A leucine on one of the target's helices lay at the centre of the site, between a phenylalanine and a serine, with a set of strands alongside. The target was Host factor-I protein from Paenibacillus, possibly a single domain of it, and the binder was a nanobody. All structures and changes in binding described here were computed, and none was measured.

Target sequence: MKLIDRYNIYFLSLSKITVFLSNGRIVRGHIIQLHDDFLSIHDRTYGPIDIPFQSVVAVAPMSNLRKRTKKKRVVRTQAIPLSQA

Starting nanobody sequence: EVQLVESGGGLVQPGGSLRLSCAASGRTSSLSNMAWFRQAPGQEREFVAGILLSNGKTLYADSVRGRFTNSRDNSKNTLYLQMNSLRAEDTAVYYCAATEVEYDSYGRAIPLKPYWGQGTLVTVSS

Predicted structure:
């Protein structure tokens, strides 16, 4: 499975995700759209944010048991849980 | 403005097969993807399989990969889920979902809520 396939699953499953950026900042939200070299994520505060893939260190589904981890976790978003978290 | 209607659910024995259909009608030209979700009693709704409408790419949850196949009929705006090698744990109400993306006057994507069908029950039991 390619990493882009993982992002598309998060997009299709309507999952809320946490994106860890190379500058140490964190963005949380739902994927709006995936492009060839960046993703668009809807942030509650700032609305659409375009994040170059090269700026992404890690992505995790949202979970109350999981923070800044590279392991899978179950995430519940808007009545549509991630199938494997 | 988009309606989704599922069909094809029923009772089937373990190891059997079913084919679900989701017919989309209304203003379907703005849809970016379609997907199947399922919900077993007492469980959260979970993603099963999806298709990106721009390029036809299909993606699957790990629990169904290799057993289920998404496909669509381009002329009828219908998404199919072929379910093979069914197991008791596949018992659930299956929902079709579709998501549209709208663009503002500056070309930025605006997220819209997904559309949901009414569901079709699949029971896998001896």
């Amino acid at each position: 499975m390619k990493l882009i396939d993982r992002y598309n699953i998060y997009f299709l499953s309507l999952s809320k995700i946490t994106v860890f950026l190379s500058n140490g900042r964190i963005v949380r939200g739902h994927i709006i759209q995936l492009h060839d070299d960046f993703l668009s994520i809807h942030d509650r505060t700032y609305g659409p944010i375009d994040i170059p893939f090269q700026s992404v260190v890690a992505v995790a589904p949202m979970s109350n048991l999981r923070k800044r981890t590279k392991k899978k976790r179950v995430v519940r978003t808007q009545a549509i849980p991630l199938s494997q978290a | 403005e988009v309606q989704l209607v599922e069909s094809g659910g029923g009772l089937v024995q373990p190891g059997g097969s079913l084919r679900l259909s989701c017919a989309a009608s209304g203003r379907t030209s703005s849809l970016s993807n379609m997907a199947w979700f399922r919900q077993a009693p007492g469980q959260e709704r979970e993603f099963v399989a999806g298709i990106l409408l721009s390029n036809g790419k299909t993606l699957y949850a790990d629990s169904v990969r290799g057993r289920f196949t998404n496909s669509r009929d381009n002329s009828k705006n219908t998404l199919y889920l072929q379910m093979n090698s069914l197991r008791a744990e596949d018992t659930a109400v299956y929902y079709c979902a579709a998501t549209e993306v709208e663009y503002d006057s500056y070309g930025r994507a605006i997220p819209l809520k997904p559309y949901w069908g009414q569901g079709t029950l699949v029971t896998v039991s001896s």

Residues are numbered sequentially along each chain, without an antibody numbering scheme. In the starting model, the central leucine, target Leu12, was enclosed by the binder's Asn33 (CDR1), Phe47 (framework), and Leu52 and Leu59 (CDR2). Binder Lys57 formed a salt bridge with target Asp5, while Phe37, Pro114 and Trp116 lay against target Leu14, in the loop after the helix. CDR3 also reached the strands, where its Pro111 rested on target Ile32 and His42 and its Tyr103 hydrogen-bonded to target Gln33. Each mutant was built from and compared with the incumbent, the best design up to that point.

Introducing Leu59→Thr and Val101→Trp into the binder greatly decreased its predicted affinity. Leu59 had lain along the target helix against Asp5, Asn8, Ile9 and Leu12, whereas Val101, in CDR3, had made no steady contact. The mutant could not be placed on the target with confidence. A short, polar threonine may have covered the helix poorly, or the bulky tryptophan may have disturbed CDR3, but the two effects could not be separated.

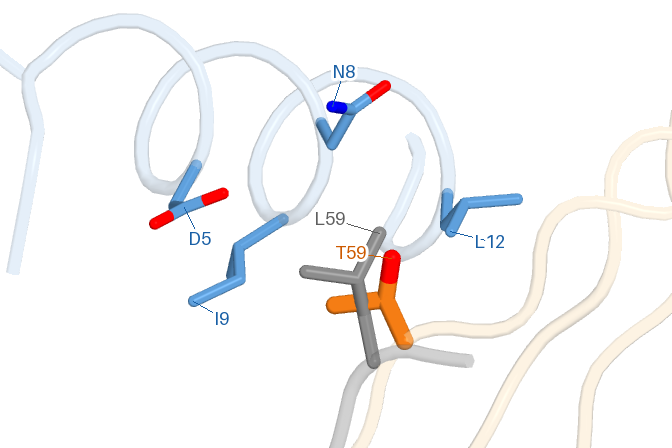
Binder Leu59→Thr beside target Asp5, Asn8, Ile9 and Leu12, with the old side chain in gray, the new one in orange and target residues in blue. Dashes in these pictures mark polar contacts in a single prediction; a bond that most other predictions lack is treated as absent in the text.

Leu52→Ile with Tyr103→Val was predicted to be detrimental to binding. Leu52 had been in nonpolar contact with target Phe11 and Leu12, and valine could not make the hydrogen bond that Tyr103 had formed with target Gln33. No reliable binding mode emerged, so neither change could be singled out.

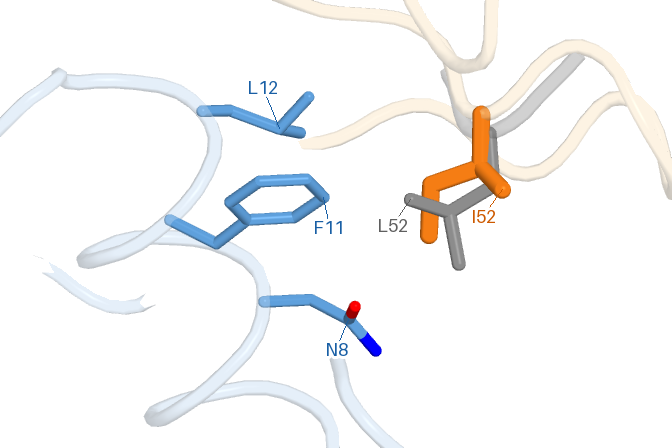
Binder Leu52→Ile with target Asn8, Phe11 and Leu12.

Taken alone, the Leu52→Arg mutant was expected to bind far less tightly than the incumbent. Its position on the target was uncertain. Placing a long, charged side chain where leucine had covered target Phe11 and Leu12 was probably costly, since those residues offer nothing to compensate a buried charge.

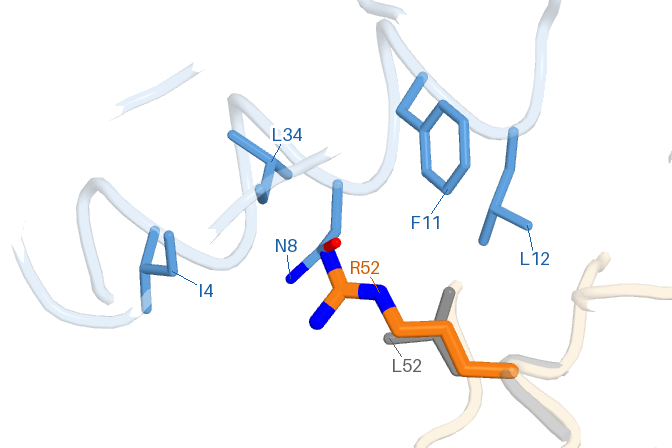
Binder Leu52→Arg, laid onto the earlier design's pose, with target Ile4, Asn8, Phe11, Leu12 and Leu34.

Introducing Leu52→Val also decreased the predicted affinity, though less severely. This mutant likewise lacked a dependable pose. Valine is nonpolar but shorter than leucine and branched next to the backbone, which suggested that covering target Phe11 and Leu12 required leucine's reach and shape as well as its hydrophobicity.

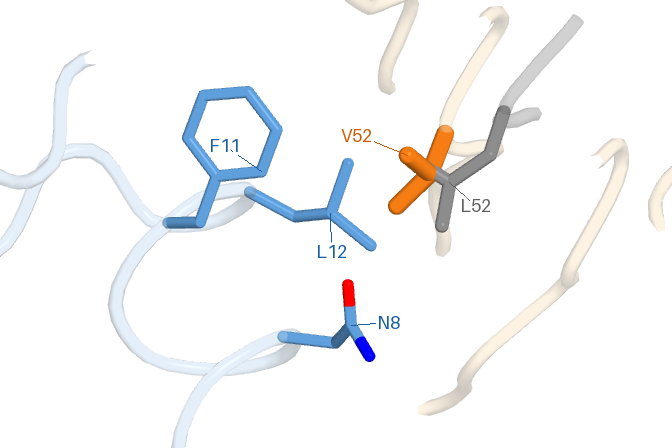
Binder Leu52→Val with target Asn8, Phe11 and Leu12.

Val101→Leu was likely neutral for predicted binding. The longer side chain reached target Gln33, which valine had not steadily touched, and the binder shifted so that its Ala109 met Gln33 too. These added contacts brought no evident benefit, and the starting design remained the incumbent.

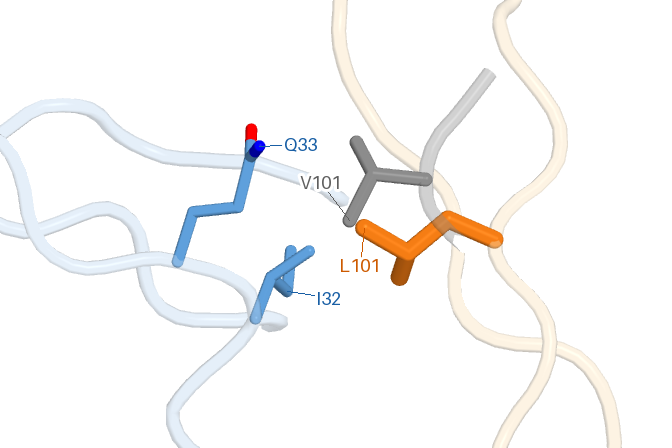
Binder Val101→Leu with target Ile32 and Gln33.

The Pro111→Gly mutant was expected to bind more tightly than the incumbent. Proline had rested on target Ile32 and His42, whereas glycine only grazed Ile32. However, the pose shifted and the neighbouring binder residue, Leu112, gained contact with Ile32, so that it lay between that strand residue and Phe11 of the target helix. Removing proline's backbone constraint may have let CDR3 settle into a better fit. The change was carried forward, and this mutant became the incumbent.

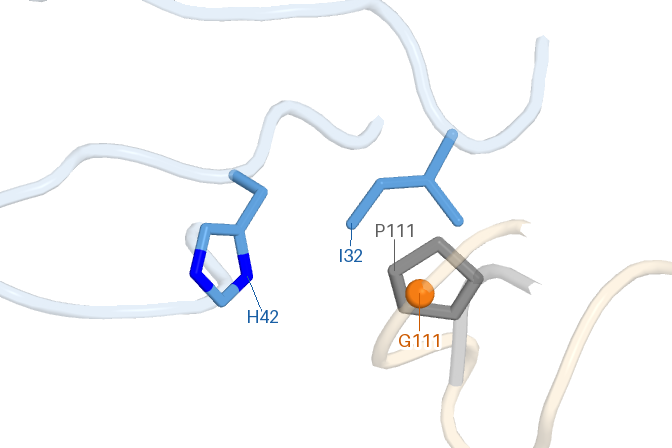
Binder Pro111→Gly with target Ile32 and His42.

Introducing Leu112→Pro left the predicted affinity about unchanged. Proline gave up leucine's contacts with target Phe11 and Ile32 and lay against Leu14 and His30 instead, while binder Val101 came to touch target Gln33. One set of contacts appeared to substitute for the other, and Leu112 was retained.

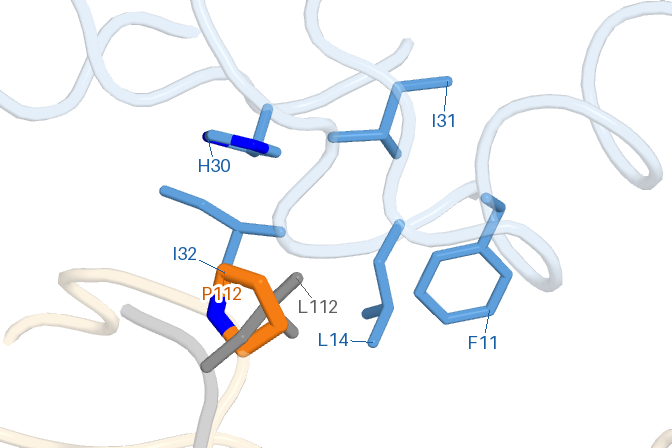
Binder Leu112→Pro with target Phe11, Leu14, His30, Ile31 and Ile32.

Leu59→Phe with Gly111→Ile was predicted to be neutral relative to the incumbent. Phenylalanine covered the same target residues as leucine had, namely Asp5, Asn8, Ile9 and Leu12. Isoleucine reached target His42, where glycine had only skimmed Ile32. Both positions seemed able to accommodate a larger nonpolar side chain, although a gain at one could have masked a loss at the other. Neither change was kept.

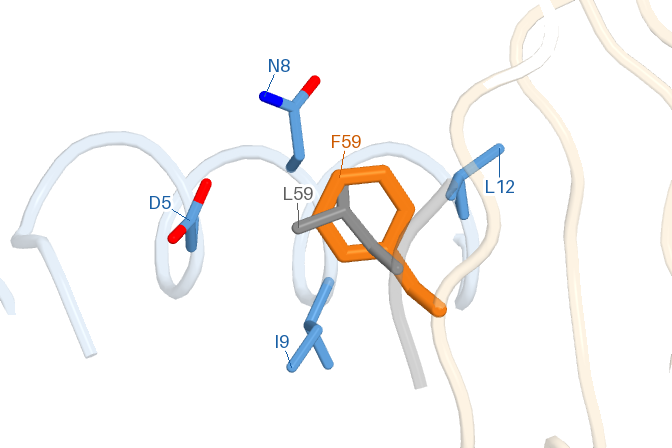
Binder Leu59→Phe with target Asp5, Asn8, Ile9 and Leu12.

The mutant combining Leu52→Val and Arg108→Lys was expected to bind less tightly than the incumbent. Val52 still touched target Leu12 but no longer reached Phe11. In CDR3, Arg108 had only brushed target Pro48 and Asp50, whereas lysine lay against Pro48 and hydrogen-bonded to its backbone. Binder Thr99 also gained contact with target Leu14. Because Leu52→Val had been unfavourable by itself in the starting design, the lost Phe11 contact was the more plausible cause.

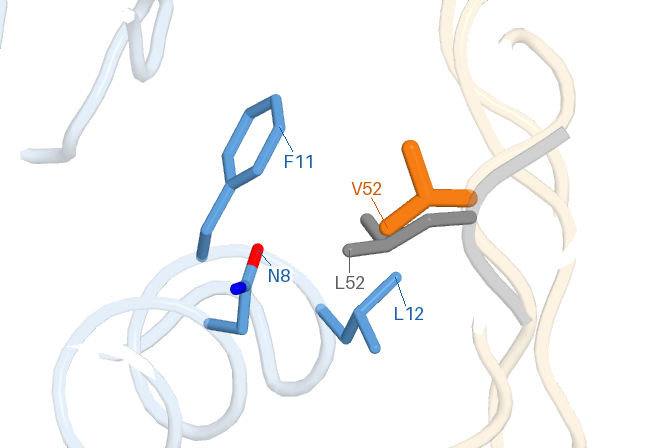
Binder Leu52→Val with target Asn8, Phe11 and Leu12.

Introducing Tyr103→Leu made little difference to the predicted affinity. The hydrogen bond to target Gln33 disappeared, and leucine found no steady partner. That bond therefore seemed to contribute little, perhaps because water could satisfy the same polar groups. The incumbent kept its tyrosine.

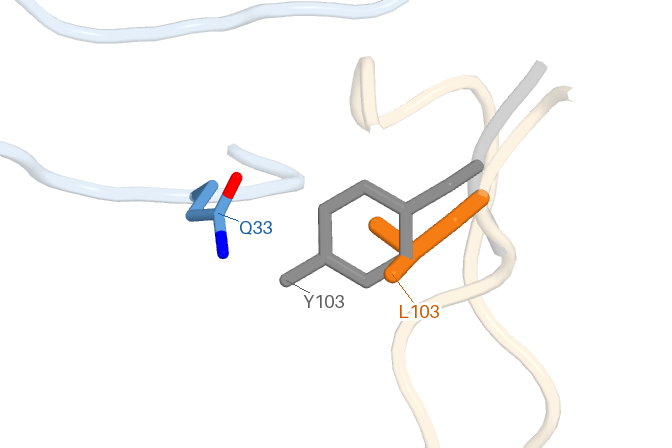
Binder Tyr103→Leu with target Gln33.

Gly50→Lys with Leu112→Ile was predicted to be strongly detrimental to binding. Gly50, in CDR2, had sat just within reach of target Leu12, and Leu112 had bridged target Phe11 and Ile32. The mutant yielded no trustworthy pose. A charged lysine crowding the nonpolar surroundings of Leu12 was a reasonable explanation, particularly as position 112 had tolerated proline, but the isoleucine could not be excluded.

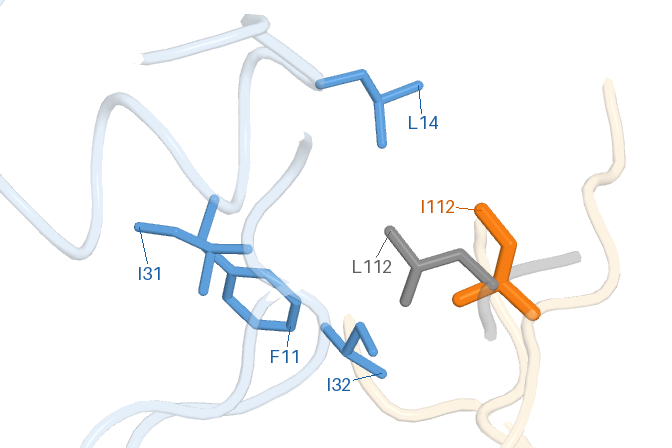
Binder Leu112→Ile, laid onto the earlier design's pose, with target Phe11, Leu14, Ile31 and Ile32.

The mutant carrying Asn33→Arg and Met34→Gly, both in CDR1, was expected to bind less tightly than the incumbent. Arginine kept asparagine's contact with target Leu12, added one with Phe11 and hydrogen-bonded to the Phe11 backbone. Position 34 was only marginally in touch with Leu12, before and after. The contacts did not explain the loss. Met34 usually points into a nanobody's core, so glycine may have destabilised the fold, or the arginine's charge may have been poorly accommodated.

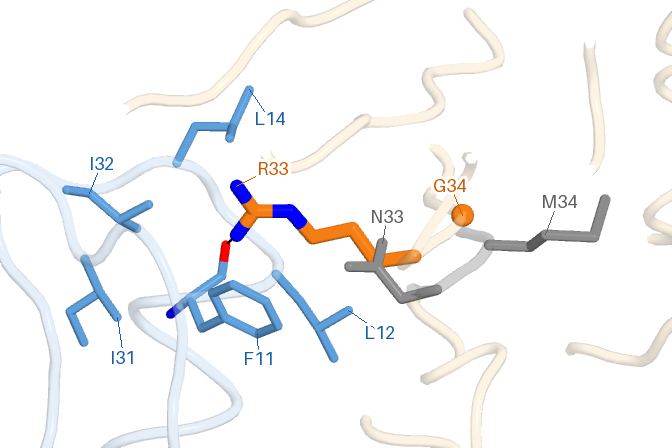
Binder Asn33→Arg and Met34→Gly with target Phe11, Leu12, Leu14, Ile31 and Ile32.

Introducing Leu59→Ile and Leu112→Phe decreased the predicted affinity. Ile59 retained target Asn8, Ile9 and Leu12 but lost Asp5, and binder Phe47 lost its contact with Ile9. Phe112 kept target Ile32 but exchanged Phe11 for Leu14 and His30. Coverage of the target helix thus thinned from both sides, which may have accounted for the result, although neither change was tested alone.

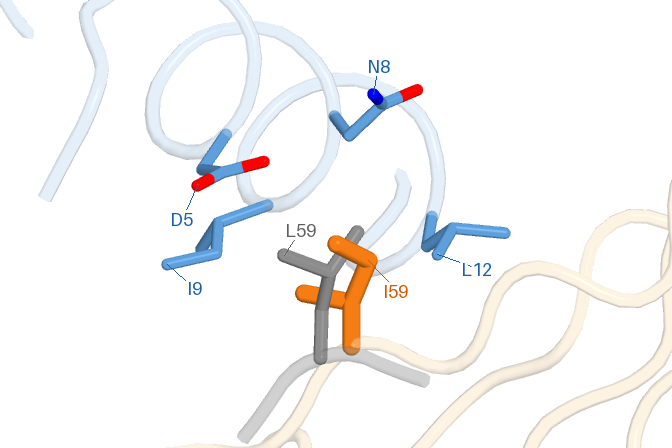
Binder Leu59→Ile with target Asp5, Asn8, Ile9 and Leu12.

Ser32→Ile was likely neutral for predicted binding. This CDR1 serine had been at the fringe of target Phe11, and isoleucine made fuller contact with it. The pairing was chemically suitable, but additional nonpolar contact at this edge apparently added little, and the change was not adopted.

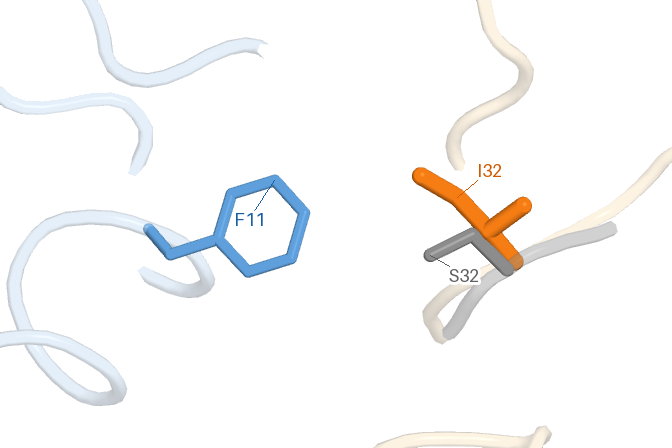
Binder Ser32→Ile with target Phe11.

Taken alone, the Ala109→Pro mutant was expected to bind about as tightly as the incumbent. Proline lay against target Ile32 and Gln33, as alanine had, while the pose shifted and binder Val101 gained contact with Gln33. This part of CDR3 seemed to tolerate a stiffer backbone without profiting from it, and Ala109 was retained.

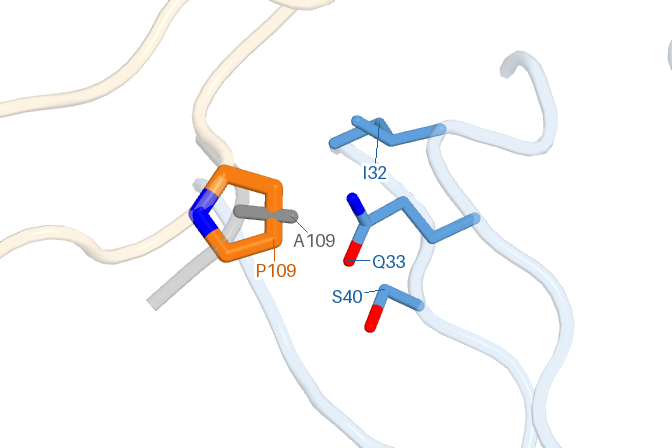
Binder Ala109→Pro with target Ile32, Gln33 and Ser40.

Introducing Thr99→Gln and Val101→Leu increased the predicted affinity. Both CDR3 residues had been at the limit of contact, Thr99 with target Leu14 and Val101 with target Ile32 and Gln33. Their longer replacements appeared to close these gaps, with Gln99 resting on Leu14 and Leu101 on Gln33. Binder Arg108 also gained a salt bridge with target Asp50. Val101→Leu had been neutral alone, but that was before Pro111→Gly, so the benefit could not be assigned to either change. Both were carried forward.

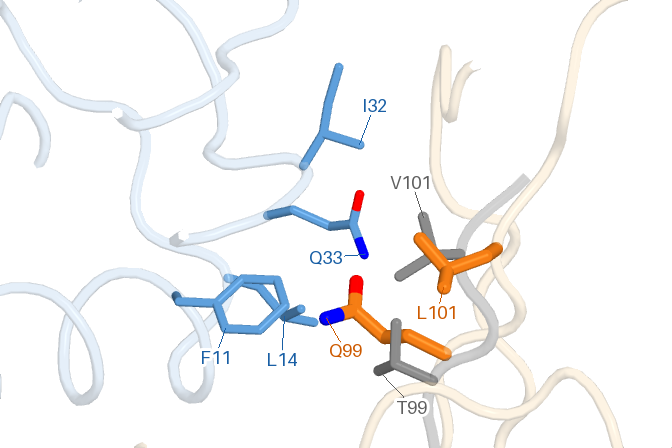
Binder Val101→Leu and Thr99→Gln with target Phe11, Leu14, Ile32 and Gln33.

This mutant was the best design overall. It differed from the start by Thr99→Gln, Val101→Leu and Pro111→Gly, all in CDR3, and its predicted binding was far better, although its modelled interface was only moderately confident.

Final nanobody sequence: EVQLVESGGGLVQPGGSLRLSCAASGRTSSLSNMAWFRQAPGQEREFVAGILLSNGKTLYADSVRGRFTNSRDNSKNTLYLQMNSLRAEDTAVYYCAAQELEYDSYGRAIGLKPYWGQGTLVTVSS

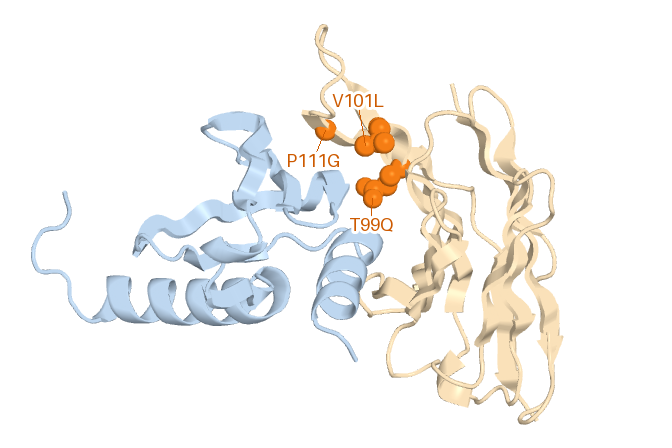
The whole final complex, with the target in pale blue, the binder in pale orange and the side chains that differ from the start as orange spheres.

The predictions favoured a binder that covered the target helix and the adjoining Leu14 with well-fitted, mostly nonpolar side chains. Leucine at binder position 52, spanning target Phe11 and Leu12, was the clearest preference. Position 59 appeared to suit leucine, or possibly phenylalanine, long enough to extend from target Asp5 to Leu12. Binder Asn33, Phe37, Phe47 and Trp116 completed this surface, and salt bridges joined binder Lys57, Glu44 and Arg108 to target Asp5, Lys67 and Asp50, respectively, although none of these contacts was tested in isolation.

In CDR3, the predictions favoured glycine over proline at position 111, with Leu112 lying between target Phe11 and Ile32. They also favoured the longer pair Gln99 and Leu101, reaching target Leu14 and Gln33, whereas the hydrogen bond from Tyr103 appeared dispensable. They argued against a shorter or charged residue at position 52. More tentatively, because the changes came in pairs, they disfavoured threonine or isoleucine at position 59, long basic side chains at positions 33 and 50 beside target Leu12, and glycine in place of Met34.